# Greasy Strands Among Lysines: A Nanobody Meets a DUF493 Domain

Let's start with the chemical problem. Our target is a DUF493 domain-containing protein from *Fibrobacter* sp., possibly just one domain of it. The site mixes nonpolar and aromatic side chains, on strands and a neighboring helix, with many lysines. A binder has to cover the greasy surface without leaving charges badly matched. Ours is a nanobody. All the structures and binding effects here are computed estimates, and only experiments could confirm them.

Target sequence: MTQQKKAQITYPCNWTYKIIGLNKKSMIDASQAILNHHSYSLKDSNSSKSGKYISLEINLIVQNEEQRNNIYKEFVQHESIKMVI

Starting nanobody: DVQLVESGGGLVHPGGSLRLSCAASGRTFSTYALGWFRQAPGKDREFVAAINKDGDLTYYADSVQGRFTISRDNDKNSVYLQMNSLKPEDTAVYYCAADDAGGKGMSAFLVDYWGRGTQVTVSS

Backbone model:
Amino acid sequence: MTQQKKAQITYPCNWTYKIIGLNKKSMIDASQAILNHHSYSLKDSNSSKSGKYISLEINLIVQNEEQRNNIYKEFVQHESIKMVI
Amino acid sequence: DVQLVESGGGLVHPGGSLRLSCAASGRTFSTYALGWFRQAPGKDREFVAAINKDGDLTYYADSVQGRFTISRDNDKNSVYLQMNSLKPEDTAVYYCAADDAGGKGMSAFLVDYWGRGTQVTVSS
Repeated sequence: MTQQKKAQITYPCNWTYKIIGLNKKSMIDASQAILNHHSYSLKDSNSSKSGKYISLEINLIVQNEEQRNNIYKEFVQHESIKMVI
Repeated sequence: DVQLVESGGGLVHPGGSLRLSCAASGRTFSTYALGWFRQAPGKDREFVAAINKDGDLTYYADSVQGRFTISRDNDKNSVYLQMNSLKPEDTAVYYCAADDAGGKGMSAFLVDYWGRGTQVTVSS
């Protein structure tokens, strides 16, 4: 028994993505392009001080699991984003 | 089938070290991001460390930065976590994780494969 049952998620809900990259401006631009037509907040993560990488937290209300997963995939595919947590 | 199997957990005193290993089978993970999560009793599973498919980006939770080191060996289809300067708050079950999202995703809700977990206990 190594897999935990996922927590039940009721939508819409507040969701946070942590994105990691090398250039804050390009990462902010990526967020605006991906989250076009969404209301979201963006802030430096505490881990943004950990070296050469920049970490930003993106927070928004997601309407369903499909939207949540699609936004994740768009961040993962963007050239300015080096990792998504 | 596909399995991730962690090993190297145990009981250690504060300030001690442990090295966790995670061996993958049933699939090659060279194009996957690999990572470690942990879960203490009564808490949600939390991110610990991730390494991208190329091995040139590592990222750590603030609580472990500077003490833990993630590495991978694609020839052995394995990922490792060297844990130094262990503290009681590091006590948890540690889970290996693999994610196929372009080799750079490591979200707890979107991880493709999880290991079974290995217990780490840091206690006087």

Numbering runs straight along each chain, not by an antibody scheme. In the starting model, two binder loops do most of the work. CDR2 covers the target strand residues Ile20, Met83 and Ile85, along with loop residue Tyr53. CDR3 reaches the target helix at Asn69, Tyr72 and Val76, while binder Lys104 and Met106 pair backbone to backbone with target Val84. This design is our first baseline.

## Trial 1: p.Tyr59Phe with p.Phe109Trp

Binder Tyr59, in CDR2, lies against target Lys18, Ile20, Ser55 and Ile85 and hydrogen-bonds to Ser47 and Ser55. Phe109, in CDR3, covers target Ile9 and Trp15. Both mutations keep an aromatic ring.

Owing to p.Tyr59Phe and p.Phe109Trp, the complex is predicted to stay about as strong as before, so the baseline stands. Phe59 keeps the nonpolar contacts but loses both hydrogen bonds, while Trp109 adds target Ala7. The larger ring may offset the lost polar contacts, though the pair can't be separated.

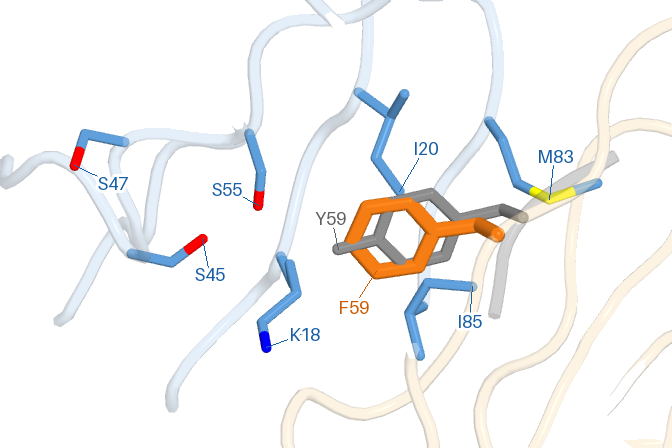
Binder p.Tyr59Phe, old side chain gray and new one orange, with target Lys18, Ile20, Ser47, Ser55 and Ile85 among the residues in blue. Throughout, dashed lines are the polar contacts of just the one model drawn; the text goes by what most predictions agree on, which may be fewer bonds.

## Trial 2: p.Gly105Pro with p.Ser107Phe

Both mutations fall in CDR3. Gly105 makes only slight contact with target Tyr72, Val76 and Val84, and Ser107 rests on Tyr72. One mutation brings in a rigid proline, the other a large ring.

Together, p.Gly105Pro and p.Ser107Phe are predicted to weaken binding severely. The baseline is kept. The model finds no reliable placement for either new residue, so there are no contacts to interpret. Proline's restricted backbone and phenylalanine's bulk are both plausible causes.

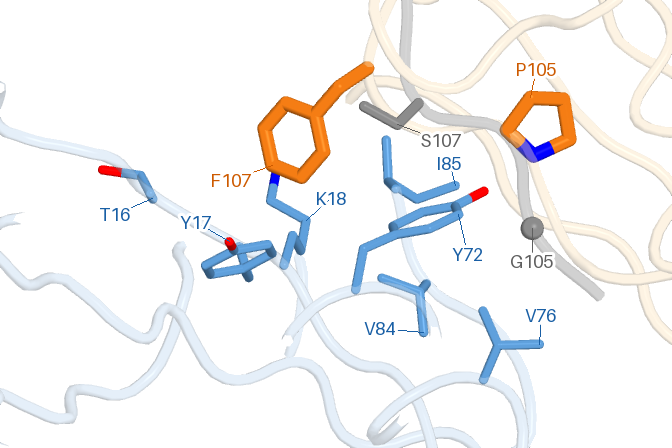
Binder p.Gly105Pro and p.Ser107Phe, laid onto the earlier design's pose, near target Tyr72, Val76, Val84 and Ile85.

## Trial 3: p.Leu57Arg

Leu57 sits in CDR2, against target Tyr53, Lys82 and Met83. The mutation swaps a nonpolar side chain for a long, positively charged one.

Per the model, binding after p.Leu57Arg, relative to the baseline, moves sharply downward. The variant is dropped. Arg57 has no dependable modeled position, but the chemistry suggests a reason: a positive charge is a poor match for a spot that includes target Lys82.

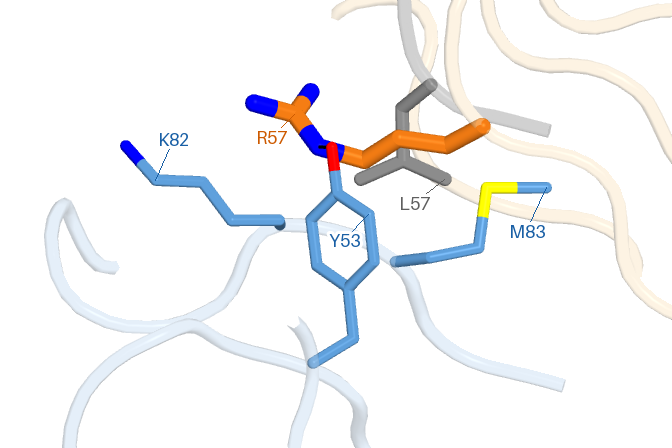
Binder p.Leu57Arg beside target Tyr53, Lys82 and Met83.

## Trial 4: p.Tyr59Met with p.Leu110Glu

We return to Tyr59, with its nonpolar contacts and two hydrogen bonds, and add Leu110, a CDR3 residue resting on target Asn69 and Tyr72. The first mutation trades a ring for a flexible nonpolar chain; the second brings in a negative charge.

Mutation: p.Tyr59Met with p.Leu110Glu | predicted binding call: about unchanged relative to the baseline, which stays in place. Met59 keeps only Ile20 and Ile85. Glu110 keeps Tyr72 and forms a salt bridge with target Arg68. That new charge pairing may compensate for what is lost, but the two effects are not isolated.

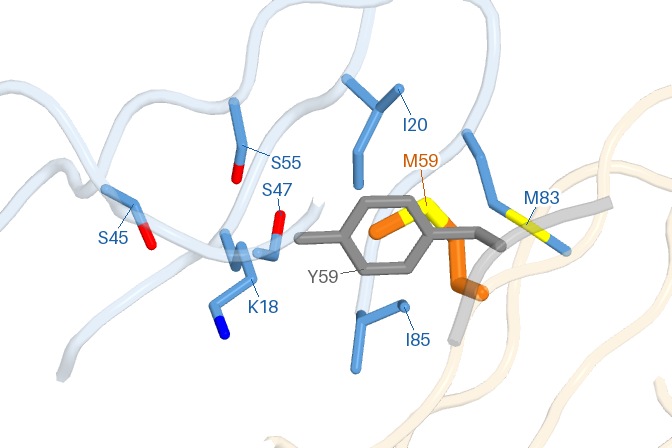
Binder p.Tyr59Met with target Lys18, Ile20, Ser47, Ser55 and Ile85 among the residues drawn.

## Trial 5: p.Leu110Met

Here position 110 changes alone. Leu110 touches target Asn69 and Tyr72, and methionine is also nonpolar, but unbranched and more flexible.

Here's the takeaway for p.Leu110Met: predicted binding improves. Met110 is carried forward into a new baseline. It touches the same two residues as Leu110. Nearby, binder Phe109 gains target Tyr72 and gives up Ile9, while Ala101 loses Val76. These modest shifts don't clearly explain the gain.

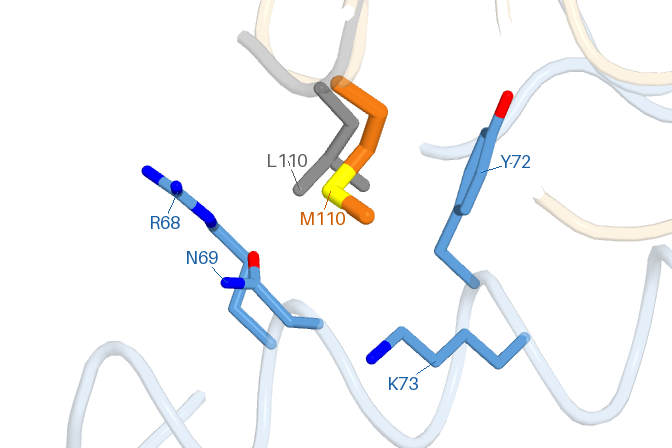
Binder p.Leu110Met near target Arg68, Asn69, Tyr72 and Lys73.

## Trial 6: p.Ser107Gly

In the current baseline, CDR3 residue Ser107 contacts target Tyr72 and Ile85. Glycine removes its side chain entirely.

Owing to p.Ser107Gly, the complex is neither strengthened nor weakened to any clear degree, by prediction. The baseline remains as it was. Gly107 now makes a hydrogen bond to target Tyr72 through its own backbone, and binder Ala101 regains Val76. These contacts may make up for the missing side chain.

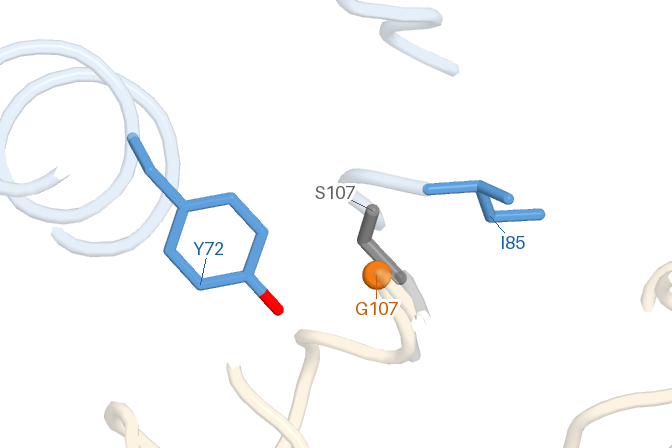
Binder p.Ser107Gly beside target Tyr72 and Ile85.

## Trial 7: p.Ser107Thr with p.Phe109Leu

Ser107 again touches target Tyr72 and Ile85. Phe109 now spans target Trp15, Tyr17, Arg68 and Tyr72. Threonine is slightly larger than serine, while leucine gives up the aromatic ring.

The combination of p.Ser107Thr and p.Phe109Leu is predicted to weaken binding, so neither mutation is kept. Thr107 holds both contacts, and its side chain hydrogen-bonds to the backbone of target Ile85. Leu109 reaches only Lys6 and Trp15. The loss of aromatic coverage is a reasonable suspect, though this pair can't prove it.

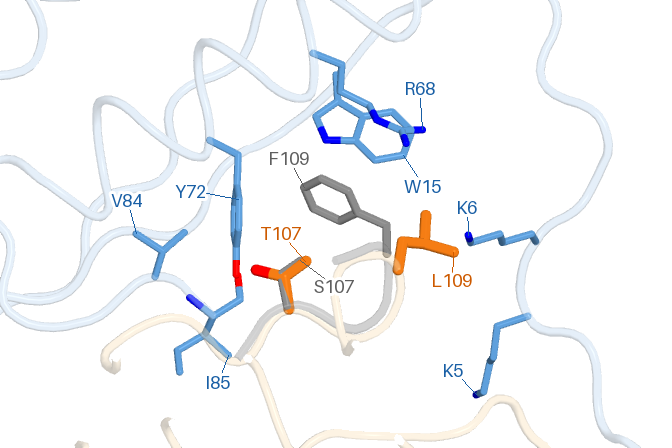
Binder p.Phe109Leu and p.Ser107Thr, with target Lys6, Trp15, Arg68, Tyr72 and Ile85 among the residues drawn.

## Trial 8: p.Leu57Met with p.Ala101Asn

Leu57 still covers target Tyr53, Lys82 and Met83. Ala101, in CDR3, only grazes Tyr72 and Val76. One mutation exchanges nonpolar side chains; the other introduces a polar amide.

Per the model, binding after p.Leu57Met and p.Ala101Asn, relative to the baseline, moves upward. Both mutations are carried forward. Met57 keeps its earlier contacts and adds target Ile20, while Asn101 makes firmer contact with Tyr72. The wider contact at both positions fits the gain, but we can't apportion it.

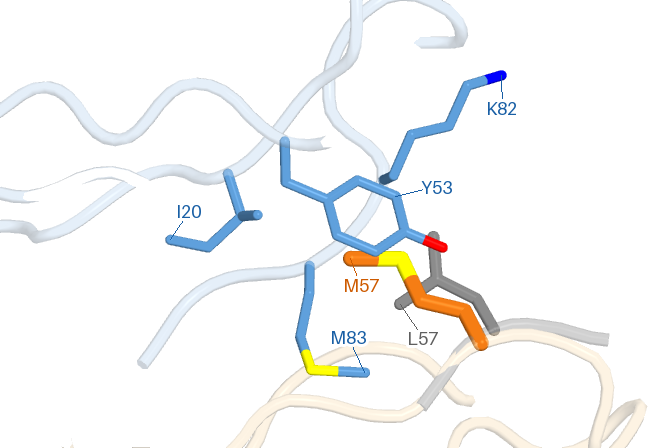
Binder p.Leu57Met with target Ile20, Tyr53, Lys82 and Met83.

## Trial 9: p.Ala50Tyr with p.Gly105Glu

Ala50, in CDR2, touches target Met83. Gly105 lies close to Tyr72, Val76 and Val84 with little real contact. The mutations add a large ring and a charged side chain.

Mutation: p.Ala50Tyr with p.Gly105Glu | predicted binding call: far weaker relative to the baseline, which is retained. Tyr50 still meets Met83, and Glu105 gains Tyr72 and Val76. Yet binder Asp99 loses its hydrogen bond to Tyr72, and Met57 loses Ile20. The added bulk may disturb neighboring contacts, but we can't say which mutation matters more.

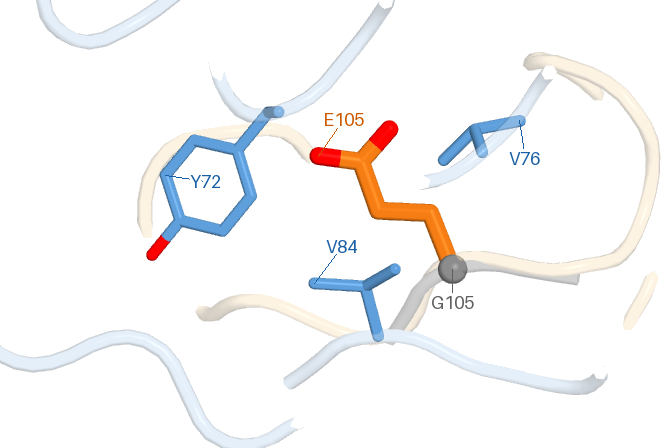
Binder p.Gly105Glu near target Tyr72, Val76 and Val84.

## Trial 10: p.Phe109Gly

Phe109 covers target Trp15, Tyr17, Arg68 and Tyr72. This mutation removes the whole ring and changes nothing else.

Here's the takeaway for p.Phe109Gly: predicted binding deteriorates. Phe109 stays in the baseline. Gly109 has only marginal contact with Arg68. Because the mutation stands alone, the model supports a useful role for the side chain here, probably through its broad nonpolar surface.

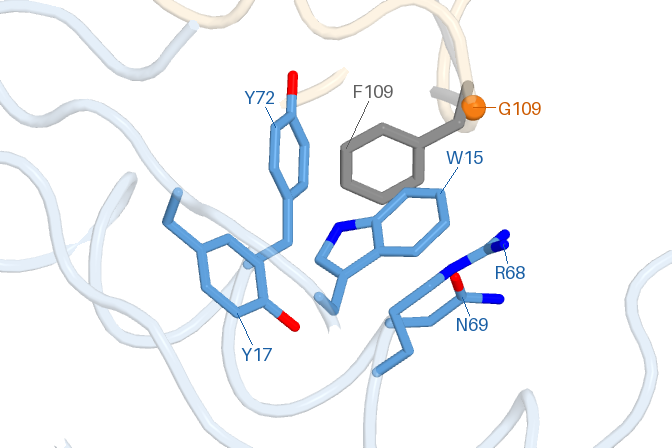
Binder p.Phe109Gly among target Trp15, Tyr17, Arg68, Asn69 and Tyr72.

## Trial 11: p.Met57Leu with p.Tyr59Asn

Both mutations are in CDR2. Met57 covers target Ile20, Tyr53, Lys82 and Met83; Tyr59 now rests on Ile20 and Ile85. Leucine stays nonpolar, while asparagine is small and polar.

Owing to p.Met57Leu and p.Tyr59Asn, the complex weakens in the prediction, and the baseline is unchanged. Leu57 holds all four contacts. Asn59 keeps both isoleucines and gains a hydrogen bond to target Lys18. Asparagine offers less nonpolar surface than tyrosine, which may contribute, but the mutations remain entangled.

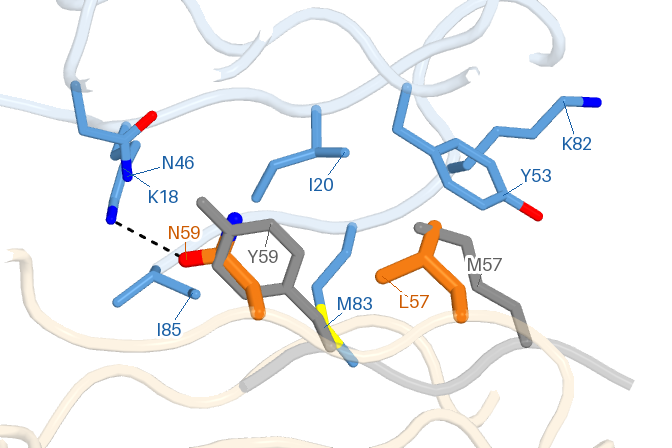
Binder p.Tyr59Asn and p.Met57Leu, with target Lys18, Ile20, Tyr53, Met83 and Ile85 among the residues drawn.

## Trial 12: p.Asn52Gly with p.Tyr59Phe

Asn52, in CDR2, lies at the margin of target Met83. Tyr59 contacts Ile20 and Ile85. One mutation strips away a side chain; the other removes only a hydroxyl.

With p.Asn52Gly and p.Tyr59Phe together, binding is predicted to weaken, and neither is adopted. Phe59 keeps Ile20 and gains Tyr53 and Met83, but loses Ile85. Meanwhile, binder Met57 loses Ile20 and Met83. The new contacts may simply come at Met57's expense.

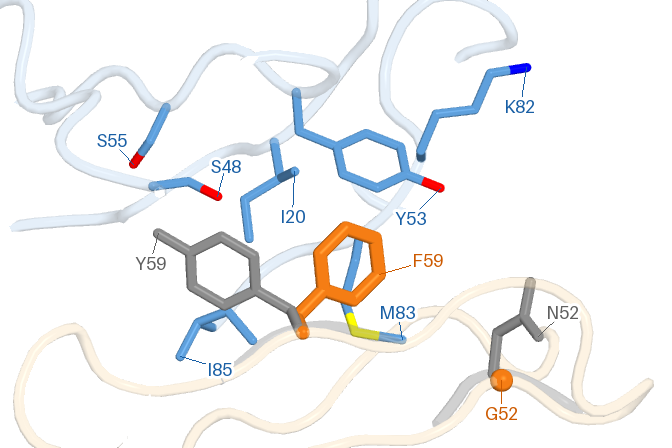
Binder p.Tyr59Phe and p.Asn52Gly, with target Ile20, Tyr53, Lys82, Met83 and Ile85 among the residues drawn.

## Trial 13: p.Tyr59His with p.Met110Glu

Tyr59 meets target Ile20 and Ile85, and Met110 meets Asn69 and Tyr72. The mutations bring in a smaller, more polar ring and a negative charge.

Per the model, binding after p.Tyr59His and p.Met110Glu, relative to the baseline, moves steeply downward. Both are rejected. His59 keeps the two isoleucines, and Glu110 forms a salt bridge with target Arg68 while still touching Tyr72. That salt bridge evidently does not rescue the pair in the model; losing methionine's nonpolar surface may be part of the cost.

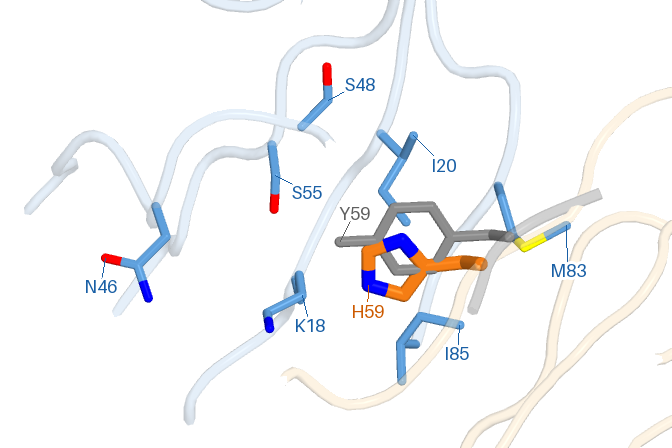
Binder p.Tyr59His, with target Lys18, Ile20, Ser55, Met83 and Ile85 among the residues drawn.

## Trial 14: p.Tyr59Leu with p.Met110Leu

The same two positions change again, this time both to leucine. Tyr59 loses its ring, and position 110 returns to its starting residue.

Mutation: p.Tyr59Leu with p.Met110Leu | predicted binding call: much weakened relative to the baseline, which holds its place. Each leucine touches the same target residues as its predecessor, so direct contacts don't explain the size of the drop. Elsewhere, binder Phe109 loses Tyr72, and Ser107 loses its hydrogen bond to the backbone of Ile85.

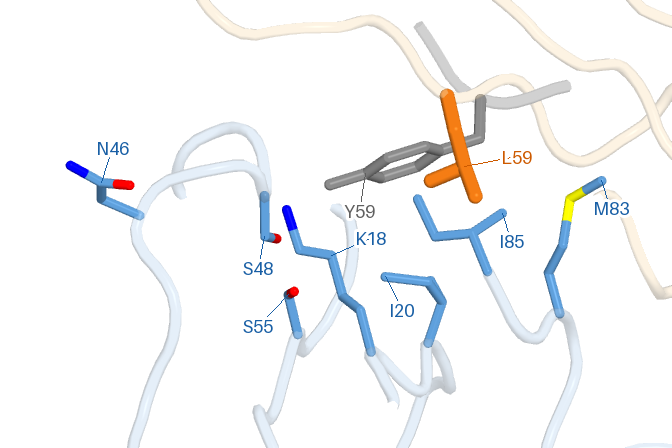
Binder p.Tyr59Leu, with target Lys18, Ile20, Ser55, Met83 and Ile85 among the residues drawn.

## Trial 15: p.Asp99Tyr with p.Gly102Trp

In CDR3, Asp99 hydrogen-bonds to target Tyr72, and Gly102 skirts Val76 and Gln77. Both mutations introduce large aromatic side chains.

Here's the takeaway for p.Asp99Tyr and p.Gly102Trp: predicted binding deteriorates badly. The baseline keeps Asp99 and Gly102. Neither new side chain has a trustworthy modeled position. Crowding from the added bulk is a sensible guess, but the cause stays open.

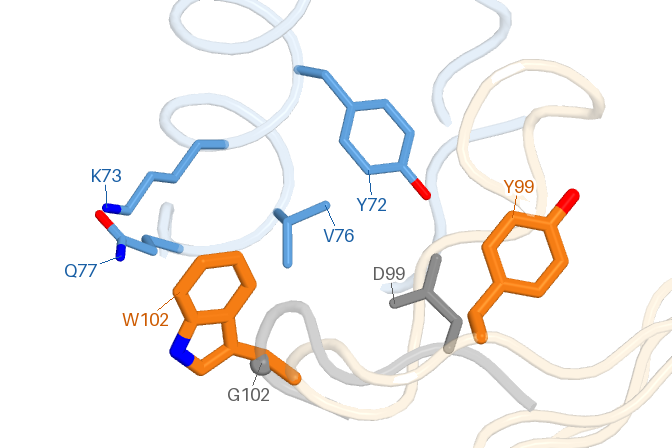
Binder p.Gly102Trp and p.Asp99Tyr near target Tyr72, Lys73, Val76 and Gln77.

## Trial 16: p.Ser107Leu

Ser107 rests on target Tyr72, and its side chain hydrogen-bonds to the backbone of Ile85. Leucine is larger and cannot make that hydrogen bond.

Owing to p.Ser107Leu, the complex weakens greatly, according to the prediction. Serine stays. Leu107 does contact both Tyr72 and Ile85, but binder Phe109 loses Tyr72. Leucine's size may push against an arrangement that suits smaller residues.

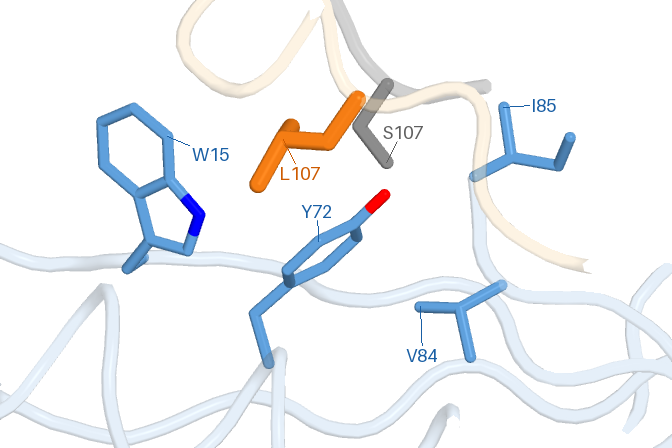
Binder p.Ser107Leu with target Trp15, Tyr72, Val84 and Ile85.

## Trial 17: p.Met110Arg

Met110 lies over target Asn69 and Tyr72. Arginine replaces its nonpolar chain with a positive charge.

On its own, p.Met110Arg is predicted to weaken binding, and Met110 remains. Arg110 keeps Tyr72 but loses Asn69, and it sits close to target Lys73. Repulsion between the two positive charges is a likely contributor.

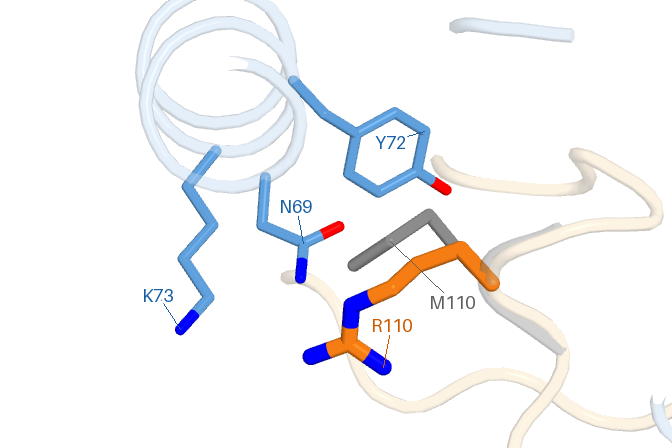
Binder p.Met110Arg near target Asn69, Tyr72 and Lys73.

## Trial 18: p.Thr58Gly with p.Ser107Ala

Thr58, in CDR2, makes only a glancing contact with target Tyr53. Ser107 has its Tyr72 contact and the hydrogen bond to the backbone of Ile85. Both mutations shorten side chains.

Per the model, binding after p.Thr58Gly and p.Ser107Ala, relative to the baseline, moves upward. Both mutations join the new baseline. Gly58 still makes little contact. Ala107 gives up the hydrogen bond but touches both Tyr72 and Ile85. A small nonpolar residue may suit that spot well, though the gain belongs to the pair.

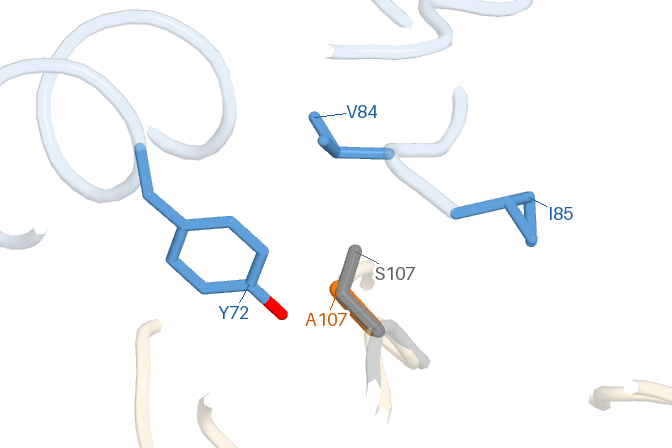
Binder p.Ser107Ala beside target Tyr72, Val84 and Ile85.

## Trial 19: p.Met57Phe

Met57 spans target Ile20, Tyr53, Lys82 and Met83. Phenylalanine stays nonpolar but replaces the flexible chain with a ring.

Mutation: p.Met57Phe | predicted binding call: about unchanged relative to the baseline, so Met57 stays. Phe57 reaches the same four target residues, which fits the similar result.

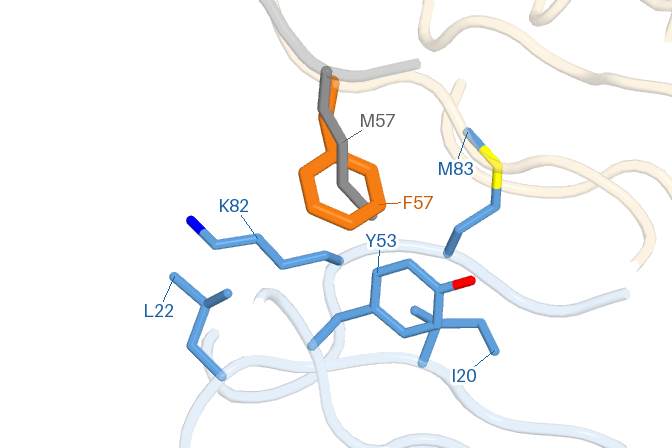
Binder p.Met57Phe with target Ile20, Leu22, Tyr53, Lys82 and Met83.

## The design we end with

The overall best is the baseline from p.Thr58Gly with p.Ser107Ala. It also carries p.Leu57Met, p.Ala101Asn and p.Leu110Met, and is predicted to bind far better than the start.

Final nanobody: DVQLVESGGGLVHPGGSLRLSCAASGRTFSTYALGWFRQAPGKDREFVAAINKDGDMGYYADSVQGRFTISRDNDKNSVYLQMNSLKPEDTAVYYCAADDNGGKGMAAFMVDYWGRGTQVTVSS

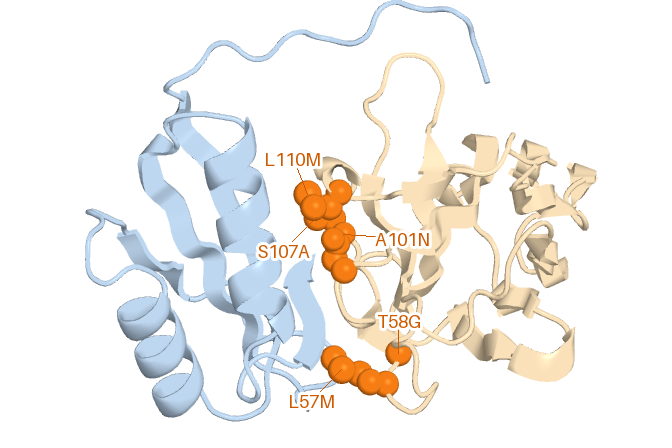
The whole final complex, target pale blue and binder pale orange, with side chains that differ from the start as orange spheres.

## What this target wants from a binder

In CDR2, the predictions favor a nonpolar side chain at position 57, where methionine and phenylalanine score alike and arginine fares far worse beside target Lys82. Tyr59 is worth keeping: no replacement improves the prediction, though each was tested alongside another mutation.

In CDR3, position 110 favors methionine over target Asn69 and Tyr72. Arginine is unfavorable near Lys73, and glutamate's salt bridge with Arg68 brings no gain in either pairing. Position 109 favors a broad aromatic side chain: removing it costs binding, leucine does poorly in a pair, and tryptophan holds level in another. Position 107 favors small residues. Glycine matches serine, alanine appears in an improved pair, and leucine alone is strongly unfavorable.

Asn101 contacts Tyr72, but its benefit is not separated from that of Met57. Asp99, Gly102 and Gly105 are best left alone for now, since every pair that altered them fell sharply. Lys104 and Met106, which pair with the Val84 backbone, were never varied, so keeping them is a cautious choice, not a tested lesson.

Overall, the predictions favor flexible or aromatic nonpolar side chains over the greasy patches and small residues where CDR3 runs close. They advise against positive charge beside the target's lysines, and against assuming that a new contact, or even a salt bridge, means better binding.